# Fitting a nanobody to a YdhG-like protein

Let's begin with a tyrosine. It sits in a loop of our target, a YdhG-like domain-containing protein from Acetobacterium bakii, and all three binding loops of our nanobody, CDR1, CDR2 and CDR3, gather around it. Every structure and binding outcome we discuss is computed rather than measured.

Here is the target: MDKKAIKFESIDEYINQFPNEIQEKLTQLRETIQSAAPQAQEKISYQMPTFYFHGNLVHFAAYKNHIGFYPTPAGIEKFHKQLTAYKHAKGSIQFPMDEPLPLDLIAEMVRARIVENERKASYKKNKE

And here is the starting nanobody, numbered sequentially along its chain: QVQLVETGGGLVQPGGSLKLSCAASGSFSILPSMGWYRQAPGKQRELVATMYISYLTYSEDSVKGRFTISRDNAKNTVYLQMNSLKPEDTAVYYCNAESLFDDGKEYWGQGTQVTVSS

Here is the predicted structure of the unmutated complex.
Amino acid sequence: MDKKAIKFESIDEYINQFPNEIQEKLTQLRETIQSAAPQAQEKISYQMPTFYFHGNLVHFAAYKNHIGFYPTPAGIEKFHKQLTAYKHAKGSIQFPMDEPLPLDLIAEMVRARIVENERKASYKKNKE
Amino acid sequence: QVQLVETGGGLVQPGGSLKLSCAASGSFSILPSMGWYRQAPGKQRELVATMYISYLTYSEDSVKGRFTISRDNAKNTVYLQMNSLKPEDTAVYYCNAESLFDDGKEYWGQGTQVTVSS
């Protein structure tokens, strides 16, 4: 038994483990994030797809009945009114697997995350 | 700030069982990983088992089949069911968690002693 068989080194590897229907939905999500954050780097953190731009930008993962999206607590709070249809908590949103992803909303949240990470990076640089 | 509190350690005979529990409390958004490390006298601390928020798990070879990690997300609690205990499992067992969005901060419990003696 390979004790490291669940180690993903890329988002491609992560997506490839799922049935085709789920792969299509995860690819939709990945491409939407890529379009909204063209300068972001893809990586894996905590065995989850991660986009990085001046820090971790967003994460996502597939579960049995939903896709988890992790745009930070601040990202959730900023879009609170648009998220009333979704189960969400501090830092997480659940998008039902049997419903279309709200791709325009996801793109807006990603763009807001870019602005916030840029602001934090600029503040950190000036403080140092 | 995350506080981790371990319970369930103790003295047990070889072949016995213990269940460790670690509850997380405090101010945090998400704990994407929670798990257990152990440190025997004179040895380096080593990873025993980890459970990720995606429910993927990892276990060290010497404990596979004997130890089972599980997680109660509602209680922010991770468990380690330890069966078929051996003297070489004697160690201080530490809970570990990582916080998402806090610059990758790791948090550690105070540890709970597990002693397996014949």
């Amino acid at each position: 038994m390979d004790k490291k068989a669940i180690k993903f080194e890329s988002i491609d590897e992560y997506i490839n483990q799922f049935p085709n229907e789920i792969q299509e939905k995860l690819t939709q999500l990945r491409e939407t994030i890529q379009s909204a954050a063209p300068q972001a780097q893809e990586k894996i953190s905590y065995q989850m797809p991660t986009f990085y731009f001046h820090g971790n930008l967003v994460h996502f993962a597939a579960y049995k009945n939903h896709i988890g999206f992790y745009p930070t607590p601040a990202g959730i709070e900023k879009f609170h009114k648009q998220l009333t249809a979704y189960k969400h908590a501090k830092g997480s949103i659940q998008f039902p697997m049997d419903e279309p992803l709200p791709l325009d909303l996801i793109a807006e949240m990603v763009r807001a995350r870019i602005v916030e990470n840029e602001r934090k990076a600029s503040y950190k640089k000036n403080k140092e | 700030q995350v506080q981790l509190v371990e319970t369930g350690g103790g003295l047990v005979q070889p072949g016995g069982s213990l269940k460790l529990s670690c509850a997380a409390s405090g101010s945090f958004s998400i704990l994407p990983s929670m798990g257990w490390y152990r440190q025997a006298p004179g040895k380096q601390r080593e990873l025993v088992a980890t459970m990720y928020i995606s429910y993927l798990t990892y276990s060290e070879d010497s404990v596979k089949g004997r130890f089972t990690i599980s997680r109660d997300n509602a209680k922010n609690t991770v468990y380690l069911q330890m069966n078929s205990l051996k003297p070489e499992d004697t160690a201080v067992y530490y809970c570990n968690a990582e916080s998402l969005f806090d610059d990758g901060k790791e948090y550690w419990g105070q540890g709970t002693q597990v002693t397996v003696s014949s």

That tyrosine is target Tyr46, and the binder meets it with Pro32, Tyr52, Glu98 and Leu100. Each round mutates the best binder so far, which we call the baseline.

## Round 1

We start with proline in place of Ile53 in CDR2 and threonine in place of Gly104 in CDR3. This variant's affinity is estimated to be far below the baseline's. Ile53 rests on target Met48 and Gly104 grazes Tyr46, but the variant cannot be placed reliably. Proline may distort CDR2, though either mutation could be responsible.

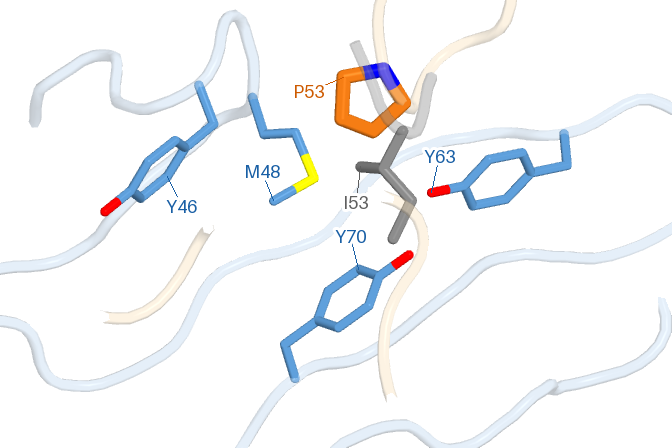
Proline in place of Ile53 near target Met48 and Tyr63, with the old side chain gray, the new one orange and target residues blue. Here and below, any dashes link polar atoms that lie close in one sampled model; a bond that most other predictions lack is treated as absent in the text.

## Round 2

Next, CDR2 takes glutamate in place of Tyr52 and arginine in place of Tyr58. The pair is predicted to impair binding severely. Binder Tyr52 lies against target Tyr46 and Gln47, while Tyr58 just reaches Lys4. With both rings exchanged for charges, no convincing complex emerges, perhaps because the aromatic packing is gone.

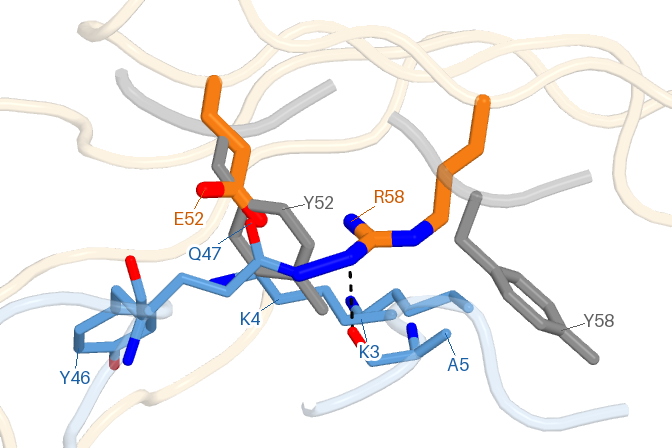
Glutamate in place of Tyr52 and arginine in place of Tyr58, with target Lys4, Tyr46 and Gln47.

## Round 3

Now consider glycine in place of Pro32, in CDR1. It would seem to leave predicted affinity higher, and this becomes our baseline. Proline presses on target Tyr46, whereas glycine hardly meets it. The binder shifts: Glu98 hydrogen-bonds to target Tyr46, Ile53 reaches Tyr70 and Leu100 reaches Met48, although Phe101 leaves His59. Removing a side chain apparently lets the other loops settle in.

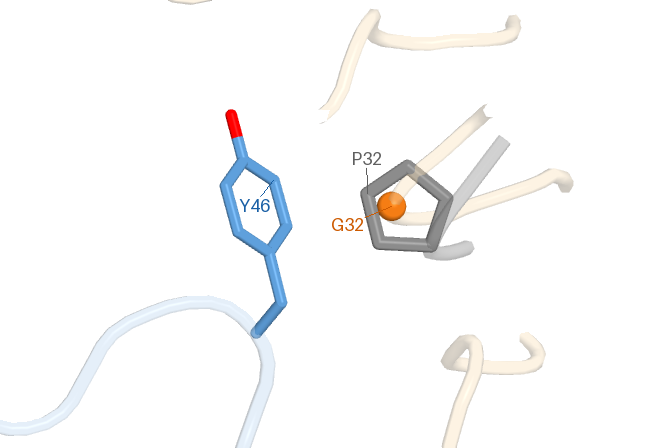
Glycine in place of Pro32, beside target Tyr46.

## Round 4

With threonine in place of Gly32, modelled binding drops sharply. Threonine restores packing against target Tyr46, but the binder moves, and that tyrosine loses its contact with binder Tyr52 and its hydrogen bonds to Glu98 and the Ser99 backbone. Even a modest side chain here seems to displace more valuable partners.

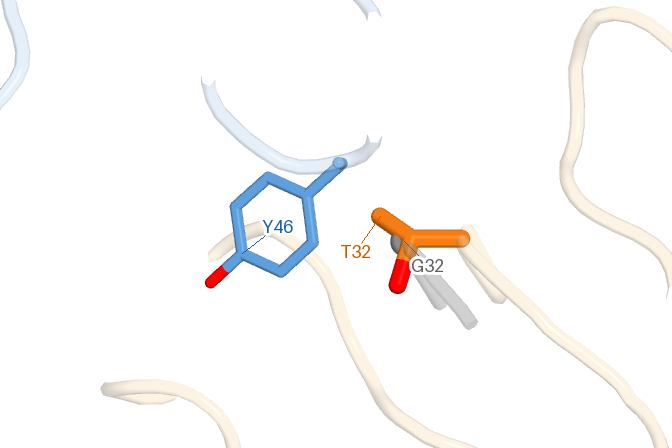
Threonine in place of Gly32, beside target Tyr46.

## Round 5

We turn to CDR3, with glutamate in place of Asp103. Affinity is estimated to be close to that of the baseline, which we keep. Aspartate forms a salt bridge with target Lys124; the longer glutamate instead leans on Asn56 and hydrogen-bonds to its side chain and backbone. It looks like an even trade.

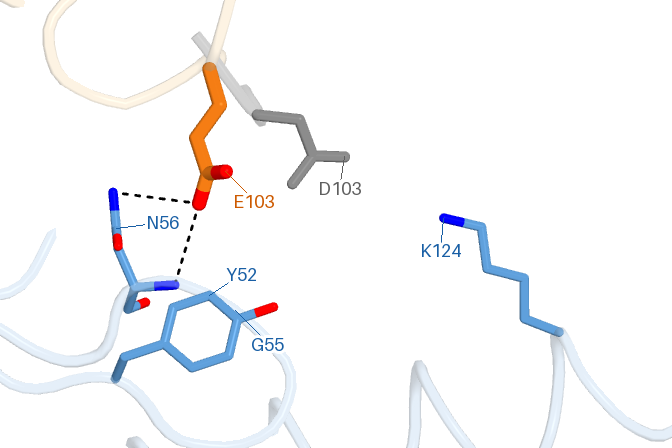
Glutamate in place of Asp103, with target Asn56 and Lys124.

## Round 6

What about tyrosine in place of Asp103? It is predicted to impair binding. The salt bridge to target Lys124 disappears, and the ring only skims the target's Tyr52. The shifted binder gains backbone hydrogen bonds from Leu100 to target Asn56 and His59, plus Phe101 packing on His59, but these apparently fail to make up for the lost polar contact.

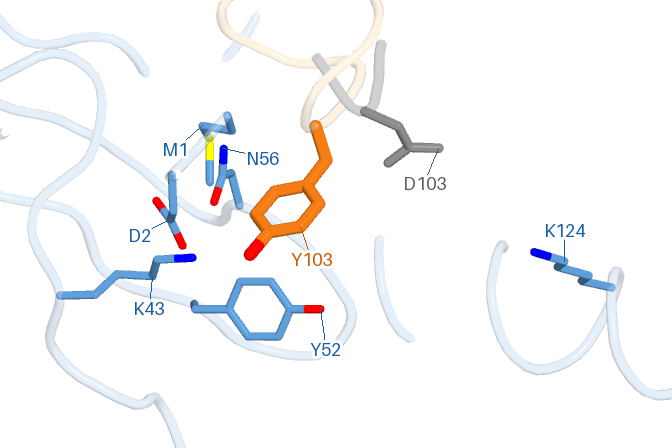
Tyrosine in place of Asp103, with target Tyr52, Asn56 and Lys124.

## Round 7

Here we have serine in place of Tyr52 and valine in place of Glu98. Together they would seem to leave computed affinity lower. Serine keeps target Gln47 but loses Tyr46. Valine touches target Tyr46 and Met1, yet cannot supply glutamate's hydrogen bond. Each mutation gives up an interaction with Tyr46, so both may contribute.

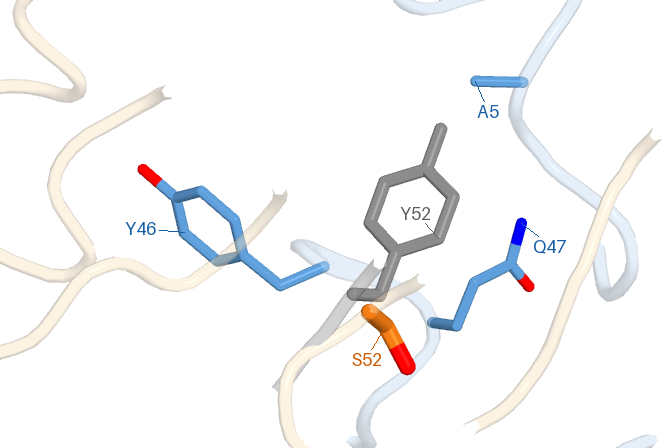
Serine in place of Tyr52, with target Tyr46 and Gln47.

## Round 8

Given arginine in place of Gly32 and glutamine in place of Leu56, predicted binding drops steeply, and the binder's position becomes uncertain. Leu56, in CDR2, offers target Phe8 and Gln47 a nonpolar surface that glutamine may not match. Arginine plausibly crowds target Tyr46, as threonine seems to.

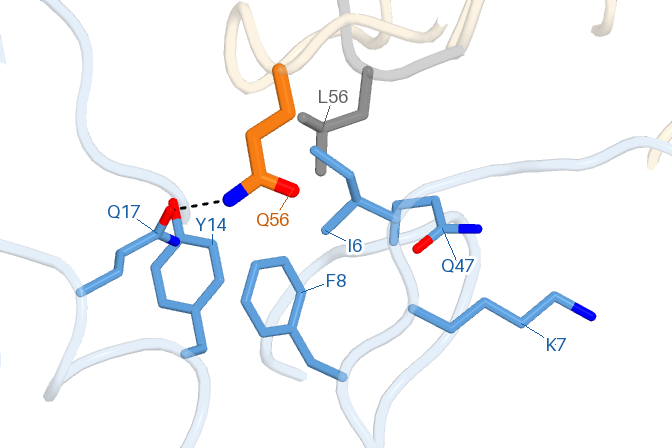
Glutamine in place of Leu56, with target Phe8 and Gln47.

## Round 9

Now take leucine in place of Ser33, in CDR1, and phenylalanine in place of Ile53. Estimated affinity is much lower than the baseline's, with no dependable arrangement to inspect. Ser33 brushes target Met1 and Tyr46, and Ile53 fits against Met48 and Tyr70. Both replacements are bulkier, so either may overfill its space.

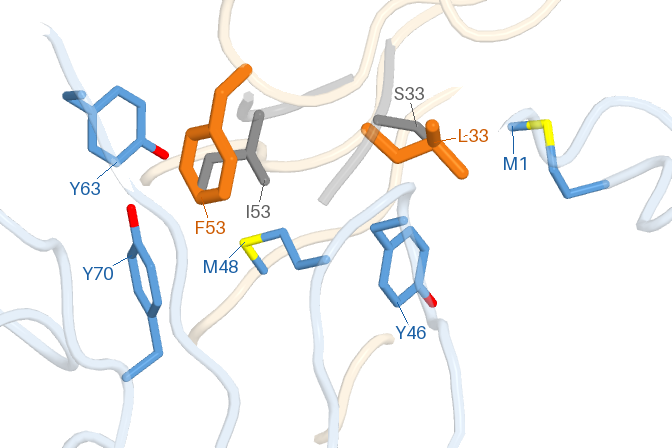
Leucine in place of Ser33 and phenylalanine in place of Ile53, laid onto the earlier pose, with target Tyr46, Met48 and Tyr70.

## Round 10

Phenylalanine in place of Gly32 comes with isoleucine in place of Glu106, in CDR3. These are expected to impair binding greatly, and no trustworthy complex results. Gly32 and Glu106 make only glancing contact with target Tyr46 and Met1, respectively. Crowding at 32 is again our suspect, although the pairing prevents a firm assignment.

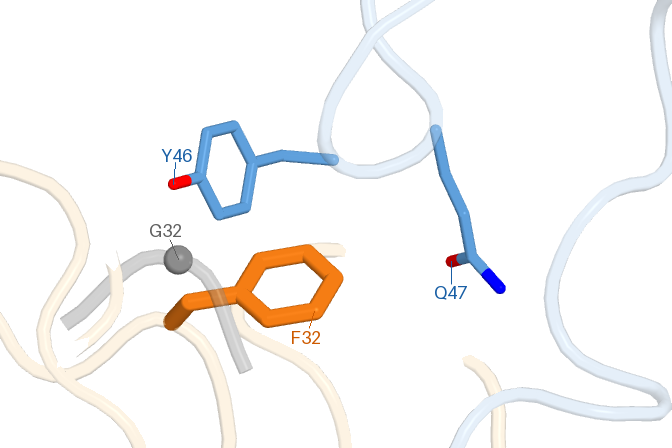
Phenylalanine in place of Gly32, with target Tyr46 and Gln47.

## Round 11

Next come leucine in place of Tyr58 and aspartate in place of Ser99, in CDR3. They would seem to leave predicted affinity higher, and both carry forward. Position 58 moves from target Ala5 to Met1, while 99 keeps its backbone hydrogen bond to Tyr46.

The binder also resettles. Its framework Leu47 meets target Met1 and Lys3, and its Phe28 backbone bonds to Lys90, while some packing on target Phe8, Tyr70 and Ser92 goes. The new hold on the target's N-terminus may help, but we cannot credit either mutation alone.

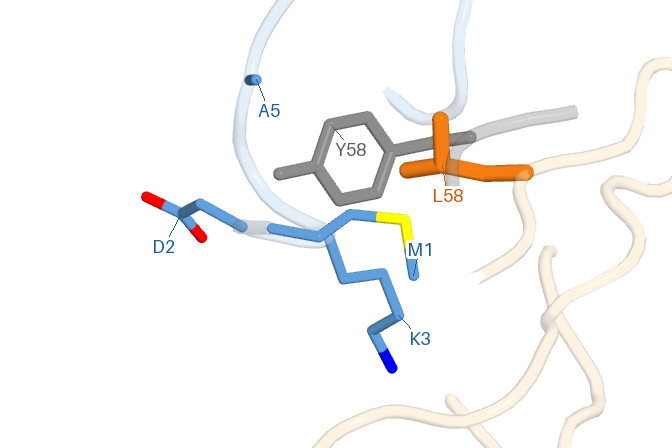
Leucine in place of Tyr58, with target Met1, Lys3 and Ala5.

## Round 12

With alanine in place of Ser33 and glutamine in place of Leu58, modelled binding stays about level, and the baseline stands. Alanine, like serine, sits at the edge of target Tyr46. Glutamine exchanges target Met1 for packing on Lys4 and Ala5 and hydrogen bonds to the Lys3 and Ala5 backbone. This end of the target seems to accept alternative arrangements.

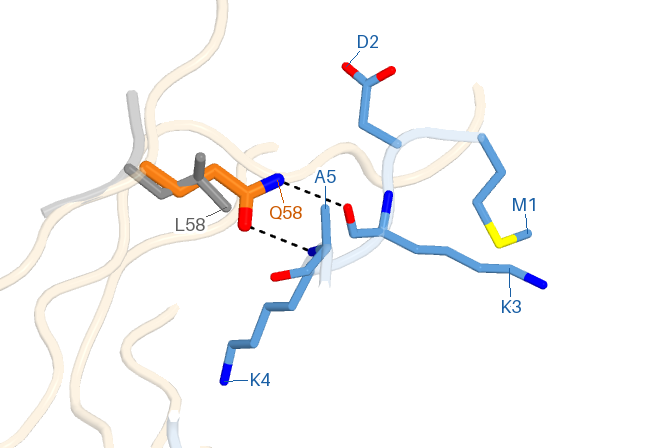
Glutamine in place of Leu58, with target Met1 through Ala5.

## Round 13

Consider glutamine in place of Phe28, in CDR1, and methionine in place of Phe101, in CDR3. Affinity is estimated to be far lower than the baseline's. Position 28 loses its backbone hydrogen bond to target Lys90, while methionine retains Asn56, His59 and Thr72 and adds Leu57. Although Asp103 gains a salt bridge to target Lys43, CDR1 loses packing on Pro73 and Tyr70, and Glu98 its bond to Tyr46. One or both rings may help position the loops.

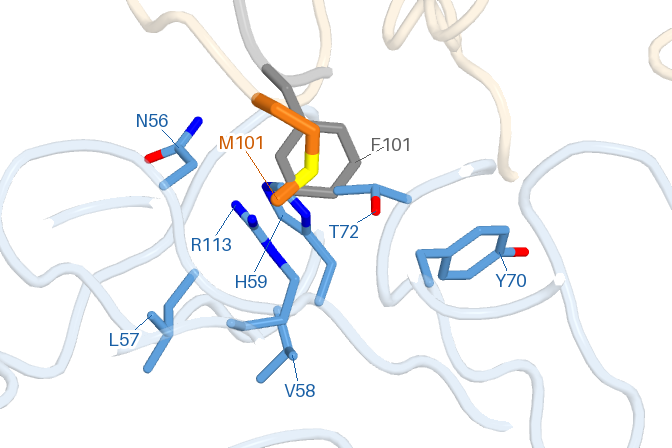
Methionine in place of Phe101, with target Asn56, Leu57, His59 and Thr72.

## Round 14

Isoleucine in place of both Leu58 and Leu100 probably makes little difference to predicted binding, so the leucines stay. Position 58 loosens its contact with target Met1. Position 100 still nestles among target Tyr46, Met48, His59 and Tyr70, with backbone hydrogen bonds to Asn56 and His59. That largely aromatic pocket appears to accept either branched hydrocarbon.

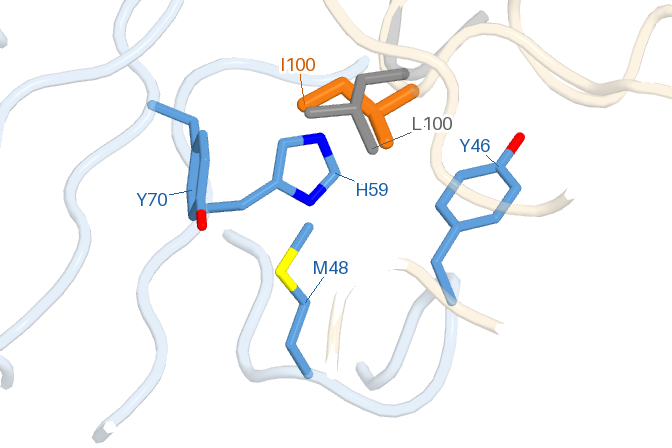
Isoleucine in place of Leu100, with target Tyr46, Met48, His59 and Tyr70.

## Round 15

Now we try serine in place of Leu100 and tryptophan in place of Phe101. It would seem that computed affinity ends up much lower. Serine keeps target Tyr46 but gives up Met48, His59 and Tyr70, and binder Asp99 loses its bond to Tyr46. Tryptophan adds target Tyr70 and a hydrogen bond to the Asn56 backbone. An underfilled pocket at 100 is a plausible cause, though the larger ring could also interfere.

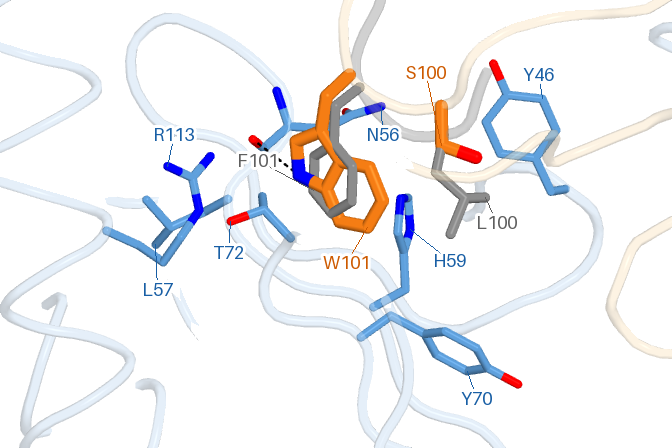
Serine in place of Leu100 and tryptophan in place of Phe101, with target Tyr46, Asn56, His59 and Tyr70.

## Round 16

Given glycine in place of Ser33, predicted binding drops a long way. Serine only grazes target Lys3 and Tyr46, so its own contacts hardly explain this. Elsewhere, binder Tyr52 loses its hydrogen bond to the target's Lys3 backbone, and Glu98 its bond to Tyr46. Since alanine appears tolerated, consecutive glycines may make CDR1 too flexible.

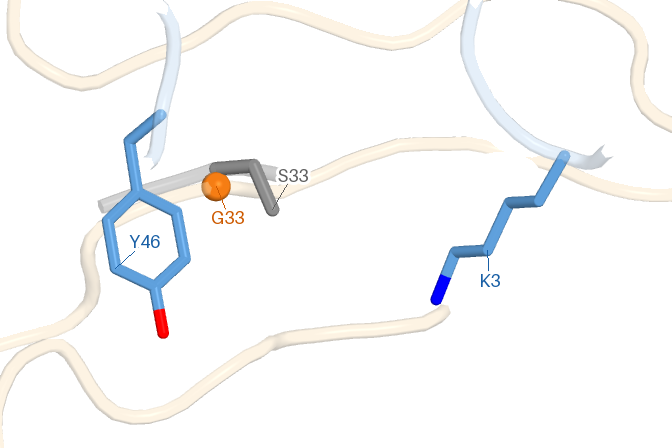
Glycine in place of Ser33, with target Lys3 and Tyr46.

## Round 17

Staying in CDR1, we have arginine in place of Ser29 and tyrosine in place of Gly32. Estimated affinity falls far short of the baseline's, and the binder finds no reliable placement. Ser29 sits against target Pro73, where arginine might fit poorly, but bulk beside target Tyr46 would also fit every earlier result at 32.

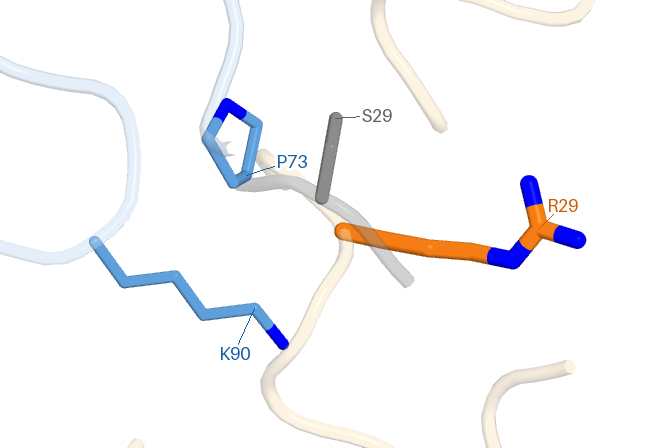
Arginine in place of Ser29, laid onto the earlier pose, with target Pro73 and Lys90.

## Round 18

Aspartate in place of Ser29 comes with glutamate in place of Asp103. The pair is predicted to improve binding, and we keep both. Position 29 leaves target Pro73 to hydrogen-bond with the backbone of Lys90, Gly91 and Ser92 and the Ser92 side chain; a carboxylate suits such a run of donors. Binder Phe28 and Ile30 give up some contacts nearby.

Position 103, previously just skimming target Gly55 and Asn56, now forms a salt bridge with Lys43. Glutamate alone changes little in round 5, which points toward Asp29, but the baseline differs, so both may matter.

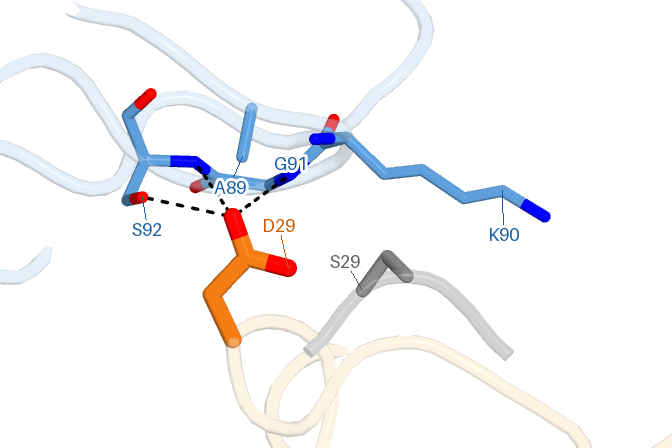
Aspartate in place of Ser29, with the old binder laid onto the new pose beside target Ala89 through Ser92.

## What this target wants

Round 18 gives our best design, with a confidently modelled interface and far better predicted binding than the start. It carries Asp29, Gly32, Leu58, Asp99 and Glu103.

Here is its sequence: QVQLVETGGGLVQPGGSLKLSCAASGSFDILGSMGWYRQAPGKQRELVATMYISYLTLSEDSVKGRFTISRDNAKNTVYLQMNSLKPEDTAVYYCNAEDLFDEGKEYWGQGTQVTVSS

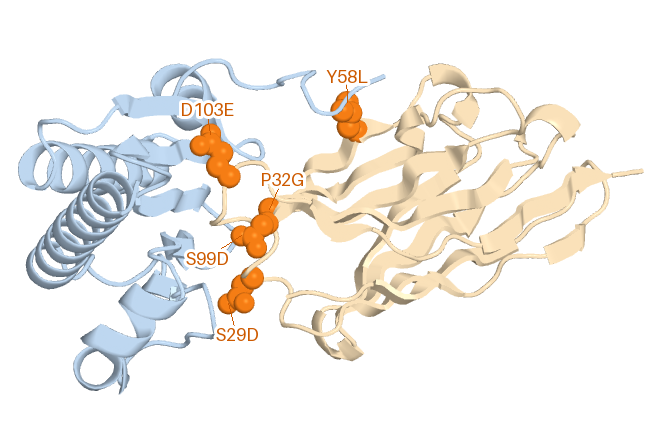
The final complex, with the target pale blue, the binder pale orange and side chains that differ from the start as orange spheres.

The predictions favor surrounding target Tyr46 with an aromatic ring at binder position 52, glutamate at 98 and the backbone of 99, while glycine at 32 leaves room. They favor branched hydrophobic side chains at 53 and 100 against target Met48 and Tyr70, and phenylalanine at 101 across His59, Tyr70 and Thr72, although that evidence comes from paired mutations.

Around this core, they favor acids at 29 and 103, facing the target's Lys90 to Ser92 loop and Lys43. Binder Ser33, Asn96 and Glu98 give target Lys3 polar partners, while position 58 appears more forgiving.

They argue against glycine at 33, tyrosine at 103 and, less certainly, polar replacements in the core. Most consistently, they argue against any of the side chains tried at 32, right beside the tyrosine we began with.